# Fitting a nanobody to an Enterococcus LysR protein

A surface that mixes aromatic rings, charged side chains and exposed backbone poses a chemical problem: a binder must cover the greasy parts without leaving polar groups buried and unpaired. Here that surface belongs to a LysR family transcriptional regulator substrate-binding protein from Enterococcus, and the binder is a nanobody.

Target sequence: MGSDDDAHLRIGYLQVYGGPVLHQAITEFSEIYPEVVIDLIHGTHEELYQELLQQTVHLVLSDQRRAFSKDYVNLELIQPTTFIEISRRNPLSKQEVINVEDLSEIPCILITSKDQLEHEEAFYKDTLGFSNQFIYAGNLEEARLMVASNRGFLPLEKIGSQPSPLSATTRIPVQKAGKPIIRKYCAFWKKEGTNYYVEEFARMLKKNIQDNTKQGLS

Starting nanobody: QVQLVESGGGLVQAGGSLRLSCAASGRTFSRYAMGWFRQAPGKEREIVGAIGSILDITYYADSVRGRVTISRDYAQNTVYLQMNSLKPEDTAVYYCAAGGRKNYKGWADIDSYDYWGQGTQVTVSS

Predicted complex (target, then binder):
């Protein structure tokens, strides 16, 4: 009889969160609350928004693209800057910083599902300023392989500590009009669905991100 | 174990305001989510709103949203319900409740609450 009566914490996340900060938060939470089953699912911004509306997850780790209603918590975690991953074979890999306009002739890799292509293209083009030919990957691992084979560049945001770049690729900050492109990354959940474990996980994750930022992570 | 005592109820005219207080005694107040519930004659007890213990996230039922505010004073072990623009439909016995981490159903669910006060009557006259 056991597992369907267990406490669950269901988390939806953008794959960019899949780095050390999320891993650390999950590890710490699981050590303190071994009775809680953590269920994880990744997706695009719109897919995660739908999971939250349908209450199939308790919280979502995503970027802020719209105002949520007063029925939702919007807990800001970090305002990261944007960088690209690009092959060392591309001459632009030698730059210390790149203007978004200088990338216009290189394909821009977007991580998305087939159903969300137009949504993600519109956001990257109209909001972030990437006026490129877009090519698509279904997940982060596929996208990074496309970069390594020099098929295009991958825009990403730095969230907390970041591992070293892949040996065949490098990371270069991106500017628009001489200024960093800055995003807002948040934890979102429905206020009505708040429970102890949702608040505690959100607190731990925010603290881990803050601690990594204060330590001057490169 | 937590003991909860509500106060601040009474008679008020429609459009008026009341502030209810819930004094908590016993074990650590700071570990409990706190809820306010009400029960009108002939109706089931329903949530008014809640406040969490970790991030102080607040929730308010649709019927009272925009008209109530929950706050807590950790130093005095007290939670407050500020009610404004009161309507005759707000007439009810108001209960304070506390819920621990063992309840997984969320703070809007009455089953999440382990400890209850005796209630305080609020009557809103037209």
């Amino acid at each position: 009889m056991g597992s369907d009566d267990d406490a669950h914490l269901r988390i939806g996340y953008l794959q960019v969160y899949g780095g050390p900060v999320l891993h650390q938060a999950i590890t710490e939470f699981s050590e303190i609350y071994p009775e809680v089953v953590i269920d994880l699912i990744h997706g695009t911004h719109e897919e995660l928004y739908q999971e939250l509306l349908q209450q199939t997850v308790h919280l979502v780790l995503s970027d802020q693209r719209r105002a949520f209603s007063k029925d939702y918590v919007n807990l800001e975690l970090i305002q990261p800057t944007t960088f690209i991953e690009i092959s060392r074979r591309n001459p632009l890999s030698k730059q210390e910083v790149i203007n978004v306009e200088d990338l216009s002739e290189i394909p821009c890799i977007l991580i998305t599902s087939k159903d969300q292509l137009e949504h993600e293209e519109a956001f990257y083009k109209d909001t972030l300023g990437f006026s490129n030919q877009f090519i698509y990957a279904g997940n982060l691992e596929e996208a990074r392989l496309m970069v390594a084979s020099n098929r295009g560049f991958l825009p990403l945001e730095k969230i907390g500590s970041q591992p070293s770049p892949l040996s065949a690729t490098t990371r270069i900050p991106v500017q628009k009009a001489g200024k960093p492109i800055i995003r807002k990354y948040c934890a979102f959940w429905k206020k009505e669905g708040t429970n102890y474990y949702v608040e505690e996980f959100a607190r731990m994750l925010k603290k881990n991100i803050q601690d990594n930022t204060k330590q001057g992570l490169s | 174990q937590v003991q909860l005592v509500e106060s601040g109820g009474g008679l008020v005219q429609a459009g008026g305001s009341l502030r209810l207080s819930c004094a908590a005694s016993g074990r650590t107040f700071s570990r409990y989510a706190m809820g306010w519930f009400r029960q009108a004659p002939g109706k089931e007890r329903e949530i008014v709103g809640a406040i969490g213990s970790i991030l102080d996230i607040t929730y308010y039922a649709d019927s009272v949203r925009g008209r109530v505010t929950i706050s807590r004073d950790y130093a005095q072990n007290t939670v407050y319900l500020q009610m404004n623009s009161l309507k005759p439909e707000d007439t009810a016995v108001y209960y304070c409740a506390a819920g621990g981490r063992k309840n997984y159903k969320g703070w809007a669910d009455i089953d999440s609450y382990d400890y209850w006060g005796q209630g305080t009557q609020v009557t809103v006259s037209s």

Numbering runs sequentially along each chain, without an antibody numbering scheme. All structures and effects come from computational prediction, and none is confirmed by experiment. Each variant is built on and compared with the working design, the best one so far.

## The CDR2 loop and its CDR3 partners

Problem: The binder's Thr58, in CDR2, only grazes the target's Lys191. What follows from mutating threonine 58 to valine?

Solution: The mutation is predicted to be neutral and is not kept. Valine grazes the same lysine, which suggests that the threonine hydroxyl contributes little here.

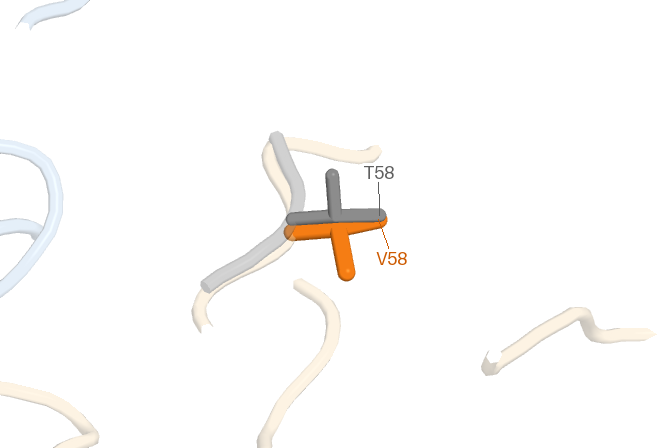
Threonine 58 to valine, with the old side chain gray and the new one orange; target residues, blue in other close-ups, are too distant to be drawn. In every panel, a dashed line is a polar contact in that particular model; some don't hold up in repeat predictions, and the text doesn't count them.

Problem: Binder Leu55 lies against the target's Trp189, Glu199 and Arg203, and its backbone hydrogen-bonds to Glu199. Binder Tyr59 rests on target Lys191 and Glu192. How does leucine 55 to alanine fare together with tyrosine 59 to glycine?

Solution: Predicted binding is much weaker, and the working design stands. The variant cannot be placed reliably on the target. Both mutations strip away contact surface, a plausible cause, but their shares cannot be separated.

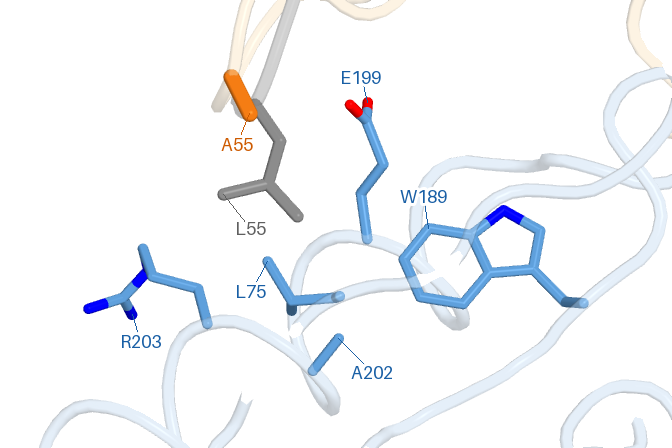
Leucine 55 to alanine, overlaid on the working design's pose, near target Trp189, Glu199 and Arg203.

Problem: The backbones of binder Asp56 and Ile57 hydrogen-bond to target Glu199, and Ile57 nestles among target Val73, Trp189, Thr194 and Glu199. What is the effect of aspartate 56 to glutamate with isoleucine 57 to leucine?

Solution: The predicted effect is strongly negative, so neither is kept. No trustworthy binding geometry emerges. Since charge and hydrophobicity are preserved, side-chain shape may matter at one or both positions.

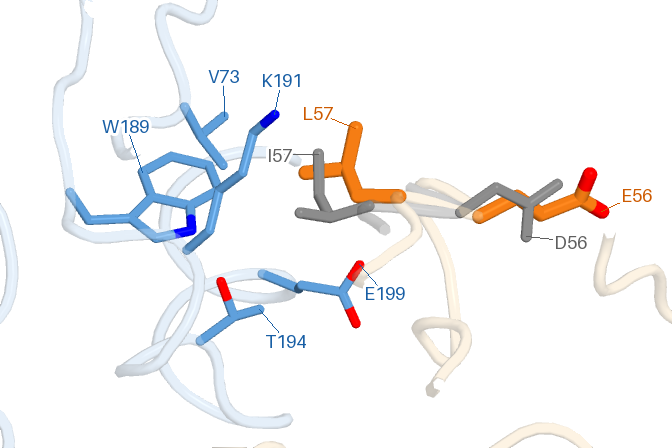
Aspartate 56 to glutamate and isoleucine 57 to leucine, with target Val73, Trp189, Thr194 and Glu199.

Problem: Another variant combines isoleucine 57 to threonine, beside target Val73 and Trp189, with tyrosine 59 to asparagine, beside target Lys191 and Glu192. What happens?

Solution: This pair is predicted to be highly deleterious and is dropped. Its contacts are uncertain, but smaller, more polar side chains probably cover this patch less well.

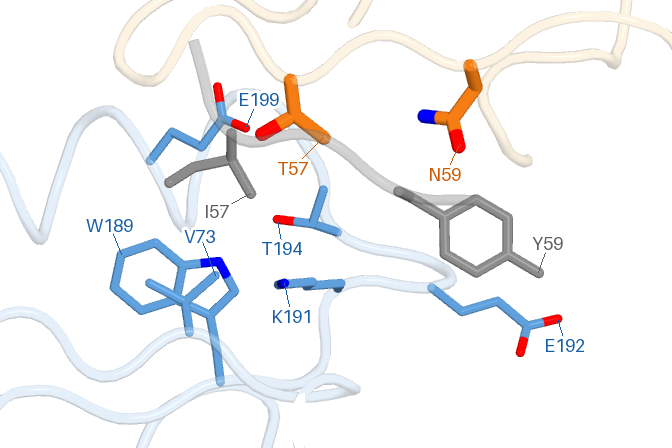
Isoleucine 57 to threonine and tyrosine 59 to asparagine, with target Val73, Trp189, Lys191 and Glu192.

Problem: Binder Ala108, in CDR3, touches target Glu192, while binder Leu55 meets target Trp189, Glu199 and Arg203. What comes of leucine 55 to isoleucine plus alanine 108 to glycine?

Solution: Predicted binding is far weaker, leaving the working design unchanged. There is no dependable complex to inspect. Branching nearer the backbone could disturb CDR2, or glycine could loosen CDR3.

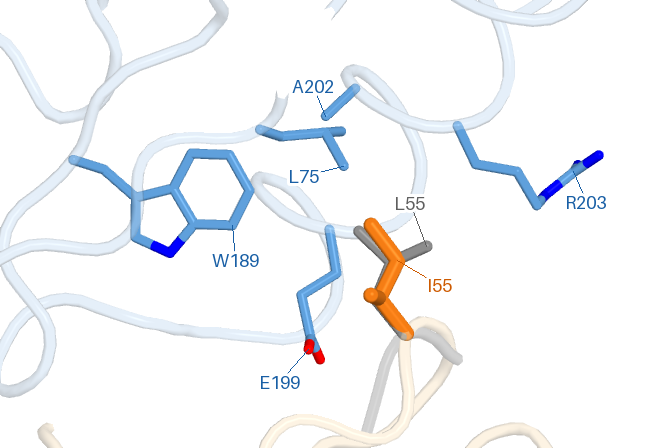
Leucine 55 to isoleucine, with target Leu75, Trp189, Glu199 and Arg203.

Problem: What does isoleucine 57 to leucine do alone, where the original side chain contacts target Val73, Trp189, Thr194 and Glu199?

Solution: It has a large negative predicted effect and is not adopted. Merely moving a methyl branch leaves the nanobody without a convincing placement, so this niche seems to select for shape as well as hydrophobicity. This mutation could account for the earlier result with glutamate at binder position 56, whose own effect remains unknown.

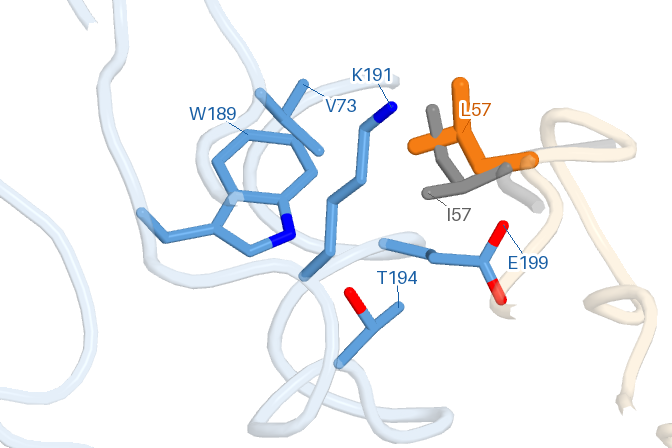
Isoleucine 57 to leucine, with target Val73, Trp189, Thr194 and Glu199.

Problem: Binder Tyr104 touches target Ala7 and Tyr197, and its backbone hydrogen-bonds to target Asn195. Binder Tyr59 covers target Lys191 and Glu192. How does tyrosine 59 to arginine fare with tyrosine 104 to tryptophan?

Solution: The variant is predicted to be strongly deleterious and is set aside. Its position on the target is unresolved. Arginine might be repelled by the target's lysine, or the larger indole might not fit.

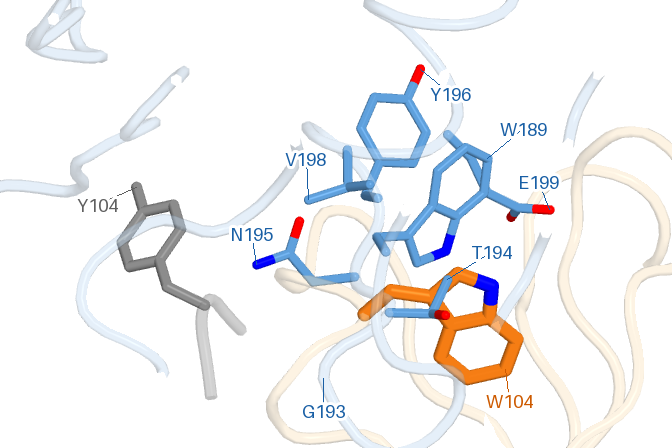
Tyrosine 104 to tryptophan, superimposed on the working design's pose, with target Thr194, Asn195 and Tyr196.

Problem: Binder Ile57 sits against target Val73 and Trp189, whereas its neighbor Thr58 hardly reaches target Lys191. What results from isoleucine 57 to arginine with threonine 58 to tryptophan?

Solution: Much weaker binding is predicted, and neither mutation carries forward. No reliable arrangement is found. A long, charged side chain probably suits the partly hydrophobic niche poorly, although the added tryptophan may also interfere.

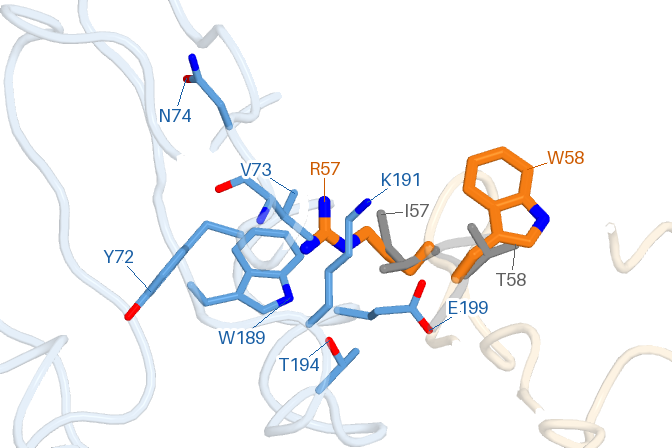
Isoleucine 57 to arginine and threonine 58 to tryptophan, overlaid on the working design's pose, with target Val73, Trp189 and Lys191.

Problem: Binder Arg101 leans on target Tyr33 and Tyr196, and binder Tyr59 on target Lys191 and Glu192. What is the effect of tyrosine 59 to valine with arginine 101 to asparagine?

Solution: The predicted effect is sharply negative, so the starting sequence remains the working design. The modelled complex is too uncertain to show why, though both shorter side chains may fail to reach their partners.

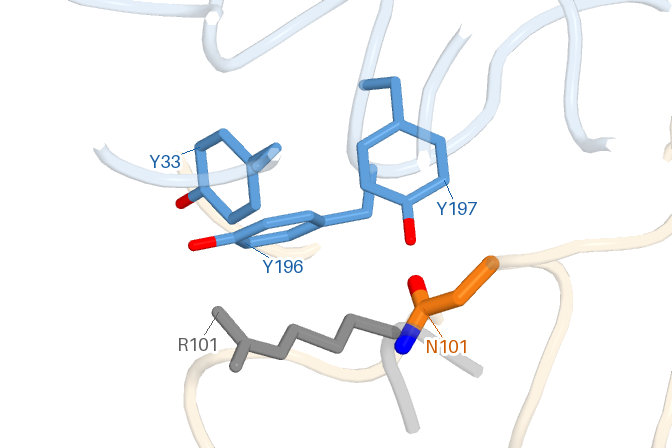
Arginine 101 to asparagine, with target Tyr33, Tyr196 and Tyr197.

## Around the target's Tyr196 and Glu199

Problem: Binder Trp107 lies along target Thr194, Asn195 and Tyr196, with a backbone-to-backbone hydrogen bond to Thr194. What does tryptophan 107 to tyrosine do?

Solution: Predicted binding is stronger, and this variant becomes the working design. Tyr107 preserves those contacts, reaches target Glu199, and hydrogen-bonds both to that glutamate and to the backbone of target Tyr196. The likely advantage is the phenol hydroxyl, which can donate and accept hydrogen bonds while the ring maintains the packing.

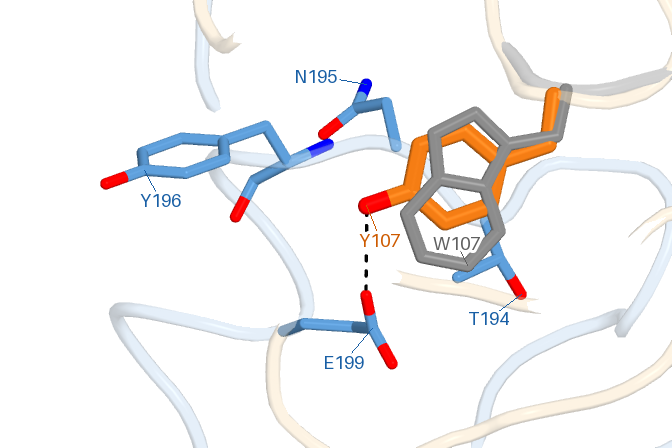
Tryptophan 107 to tyrosine, with target Thr194, Asn195, Tyr196 and Glu199.

Problem: Binder Ser53 hydrogen-bonds through its backbone to target Glu199. How does serine 53 to alanine fare?

Solution: Predicted binding is essentially unchanged, and serine stays. Ala53 retains the backbone bond and touches target Tyr196. Elsewhere, binder Arg31 gains a hydrogen bond to target Tyr196 and a salt bridge with target Glu200, while binder Tyr107 loses its packing against Glu199. These shifts may offset one another; added contacts need not improve a design.

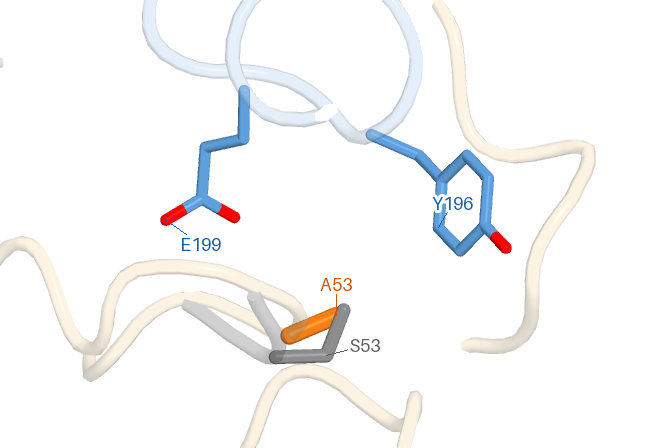
Serine 53 to alanine, with target Tyr196 and Glu199.

Problem: Binder Ser53 and Tyr107 both hydrogen-bond to target Glu199, and Tyr107 also bonds to the backbone of target Thr194 and Tyr196. What follows from serine 53 to leucine with tyrosine 107 to proline?

Solution: The pair is predicted to be severely deleterious and is discarded. No credible placement remains. Proline lacks both a backbone amide hydrogen and the phenol group, so it probably breaks the hydrogen-bond network, but crowding by leucine cannot be excluded.

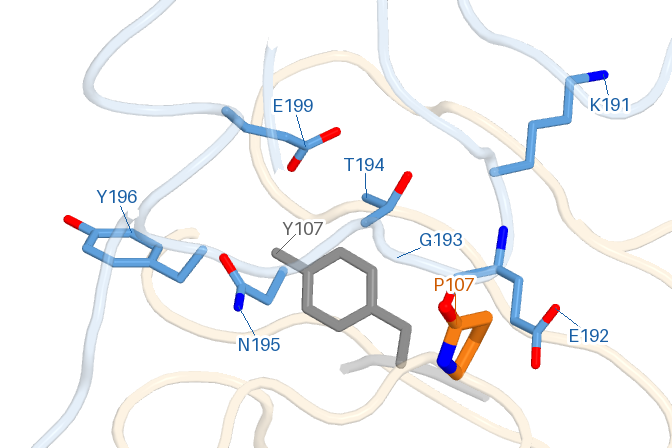
Tyrosine 107 to proline, with target Thr194, Asn195, Tyr196 and Glu199.

Problem: Binder Ile54 spans Tyr196, Glu199, Glu200 and Arg203 on the target's helix, and binder Leu55 contacts target Trp189, Glu199 and Arg203. What comes of isoleucine 54 to valine with leucine 55 to valine?

Solution: Predicted binding weakens greatly, so the longer side chains stay. Val54 no longer reaches Glu200, and Val55 loses Trp189 and Arg203 while keeping its packing and backbone bond with Glu199. Side-chain reach therefore appears to matter, though neither mutation is tested alone.

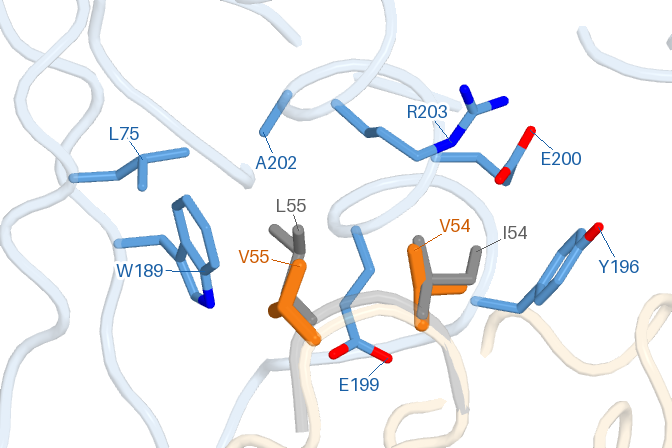
Isoleucine 54 to valine and leucine 55 to valine, with target Trp189, Glu199, Glu200 and Arg203.

## CDR3 at the target's loop-to-helix junction

Problem: Binder Asn103 only brushes target Asn195 and Tyr196, and binder Gly106 has marginal contact with target Thr194 and Asn195. What is the effect of asparagine 103 to lysine with glycine 106 to threonine?

Solution: The predicted effect is positive, and both mutations join the working design. Lys103 lies against target Tyr196 and Tyr197 and forms a backbone-to-backbone hydrogen bond with Tyr196, while Thr106 meets target Gly193. Lysine's methylene chain may suit the aromatic rings, and threonine may stiffen the loop, but the gain cannot be assigned to either alone.

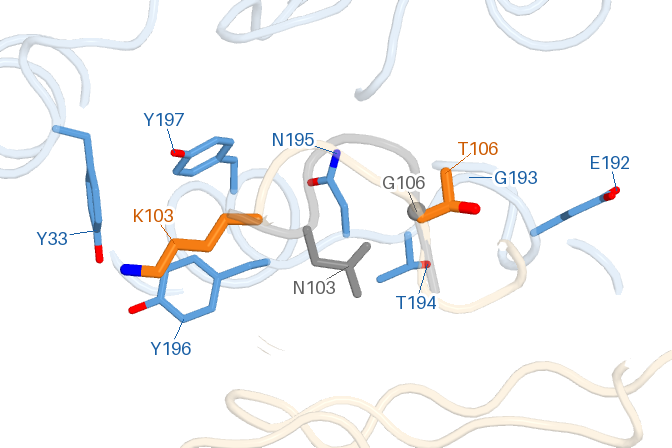
Asparagine 103 to lysine and glycine 106 to threonine, with target Gly193, Tyr196 and Tyr197.

## The whole interface

The best design overall carries asparagine 103 to lysine, glycine 106 to threonine and tryptophan 107 to tyrosine, all in CDR3, and its interface is predicted with confidence.

Final nanobody: QVQLVESGGGLVQAGGSLRLSCAASGRTFSRYAMGWFRQAPGKEREIVGAIGSILDITYYADSVRGRVTISRDYAQNTVYLQMNSLKPEDTAVYYCAAGGRKKYKTYADIDSYDYWGQGTQVTVSS

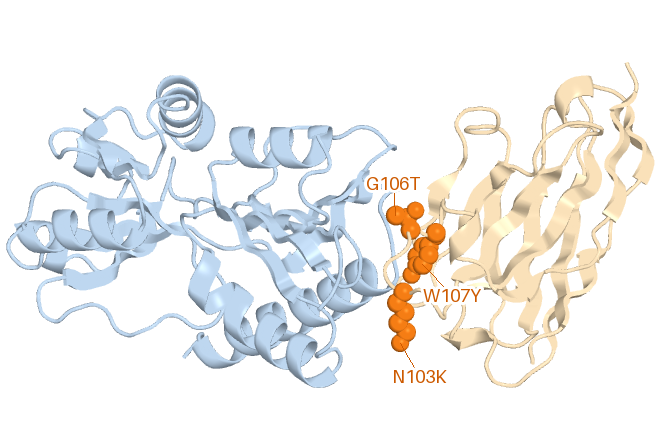
The final complex, with the target pale blue, the binder pale orange and side chains that differ from the start as orange spheres.

The predictions favor a binder that surrounds the target's Glu199 with hydrogen bonds, from the CDR2 backbone at positions 53 to 57 and from a tyrosine at 107. They favor isoleucine at binder position 57, against target Val73 and Trp189, and full-length aliphatic side chains at 54 and 55 along the helix.

In CDR3, they favor Lys103 and Thr106 as a pair, with binder positions 103, 104 and 107 making backbone hydrogen bonds to the target stretch from Thr194 to Tyr196. Binder Tyr59 and Tyr104 seem worth retaining, although neither is mutated alone. The framework's Arg65 forms a modelled salt bridge with target Asp71 whose value is untested.

The predictions argue against leucine at binder position 57 and, on the evidence of paired mutations only, against shortening 54 and 55, replacing Tyr59, placing polar or charged residues at 57, or putting proline at 107.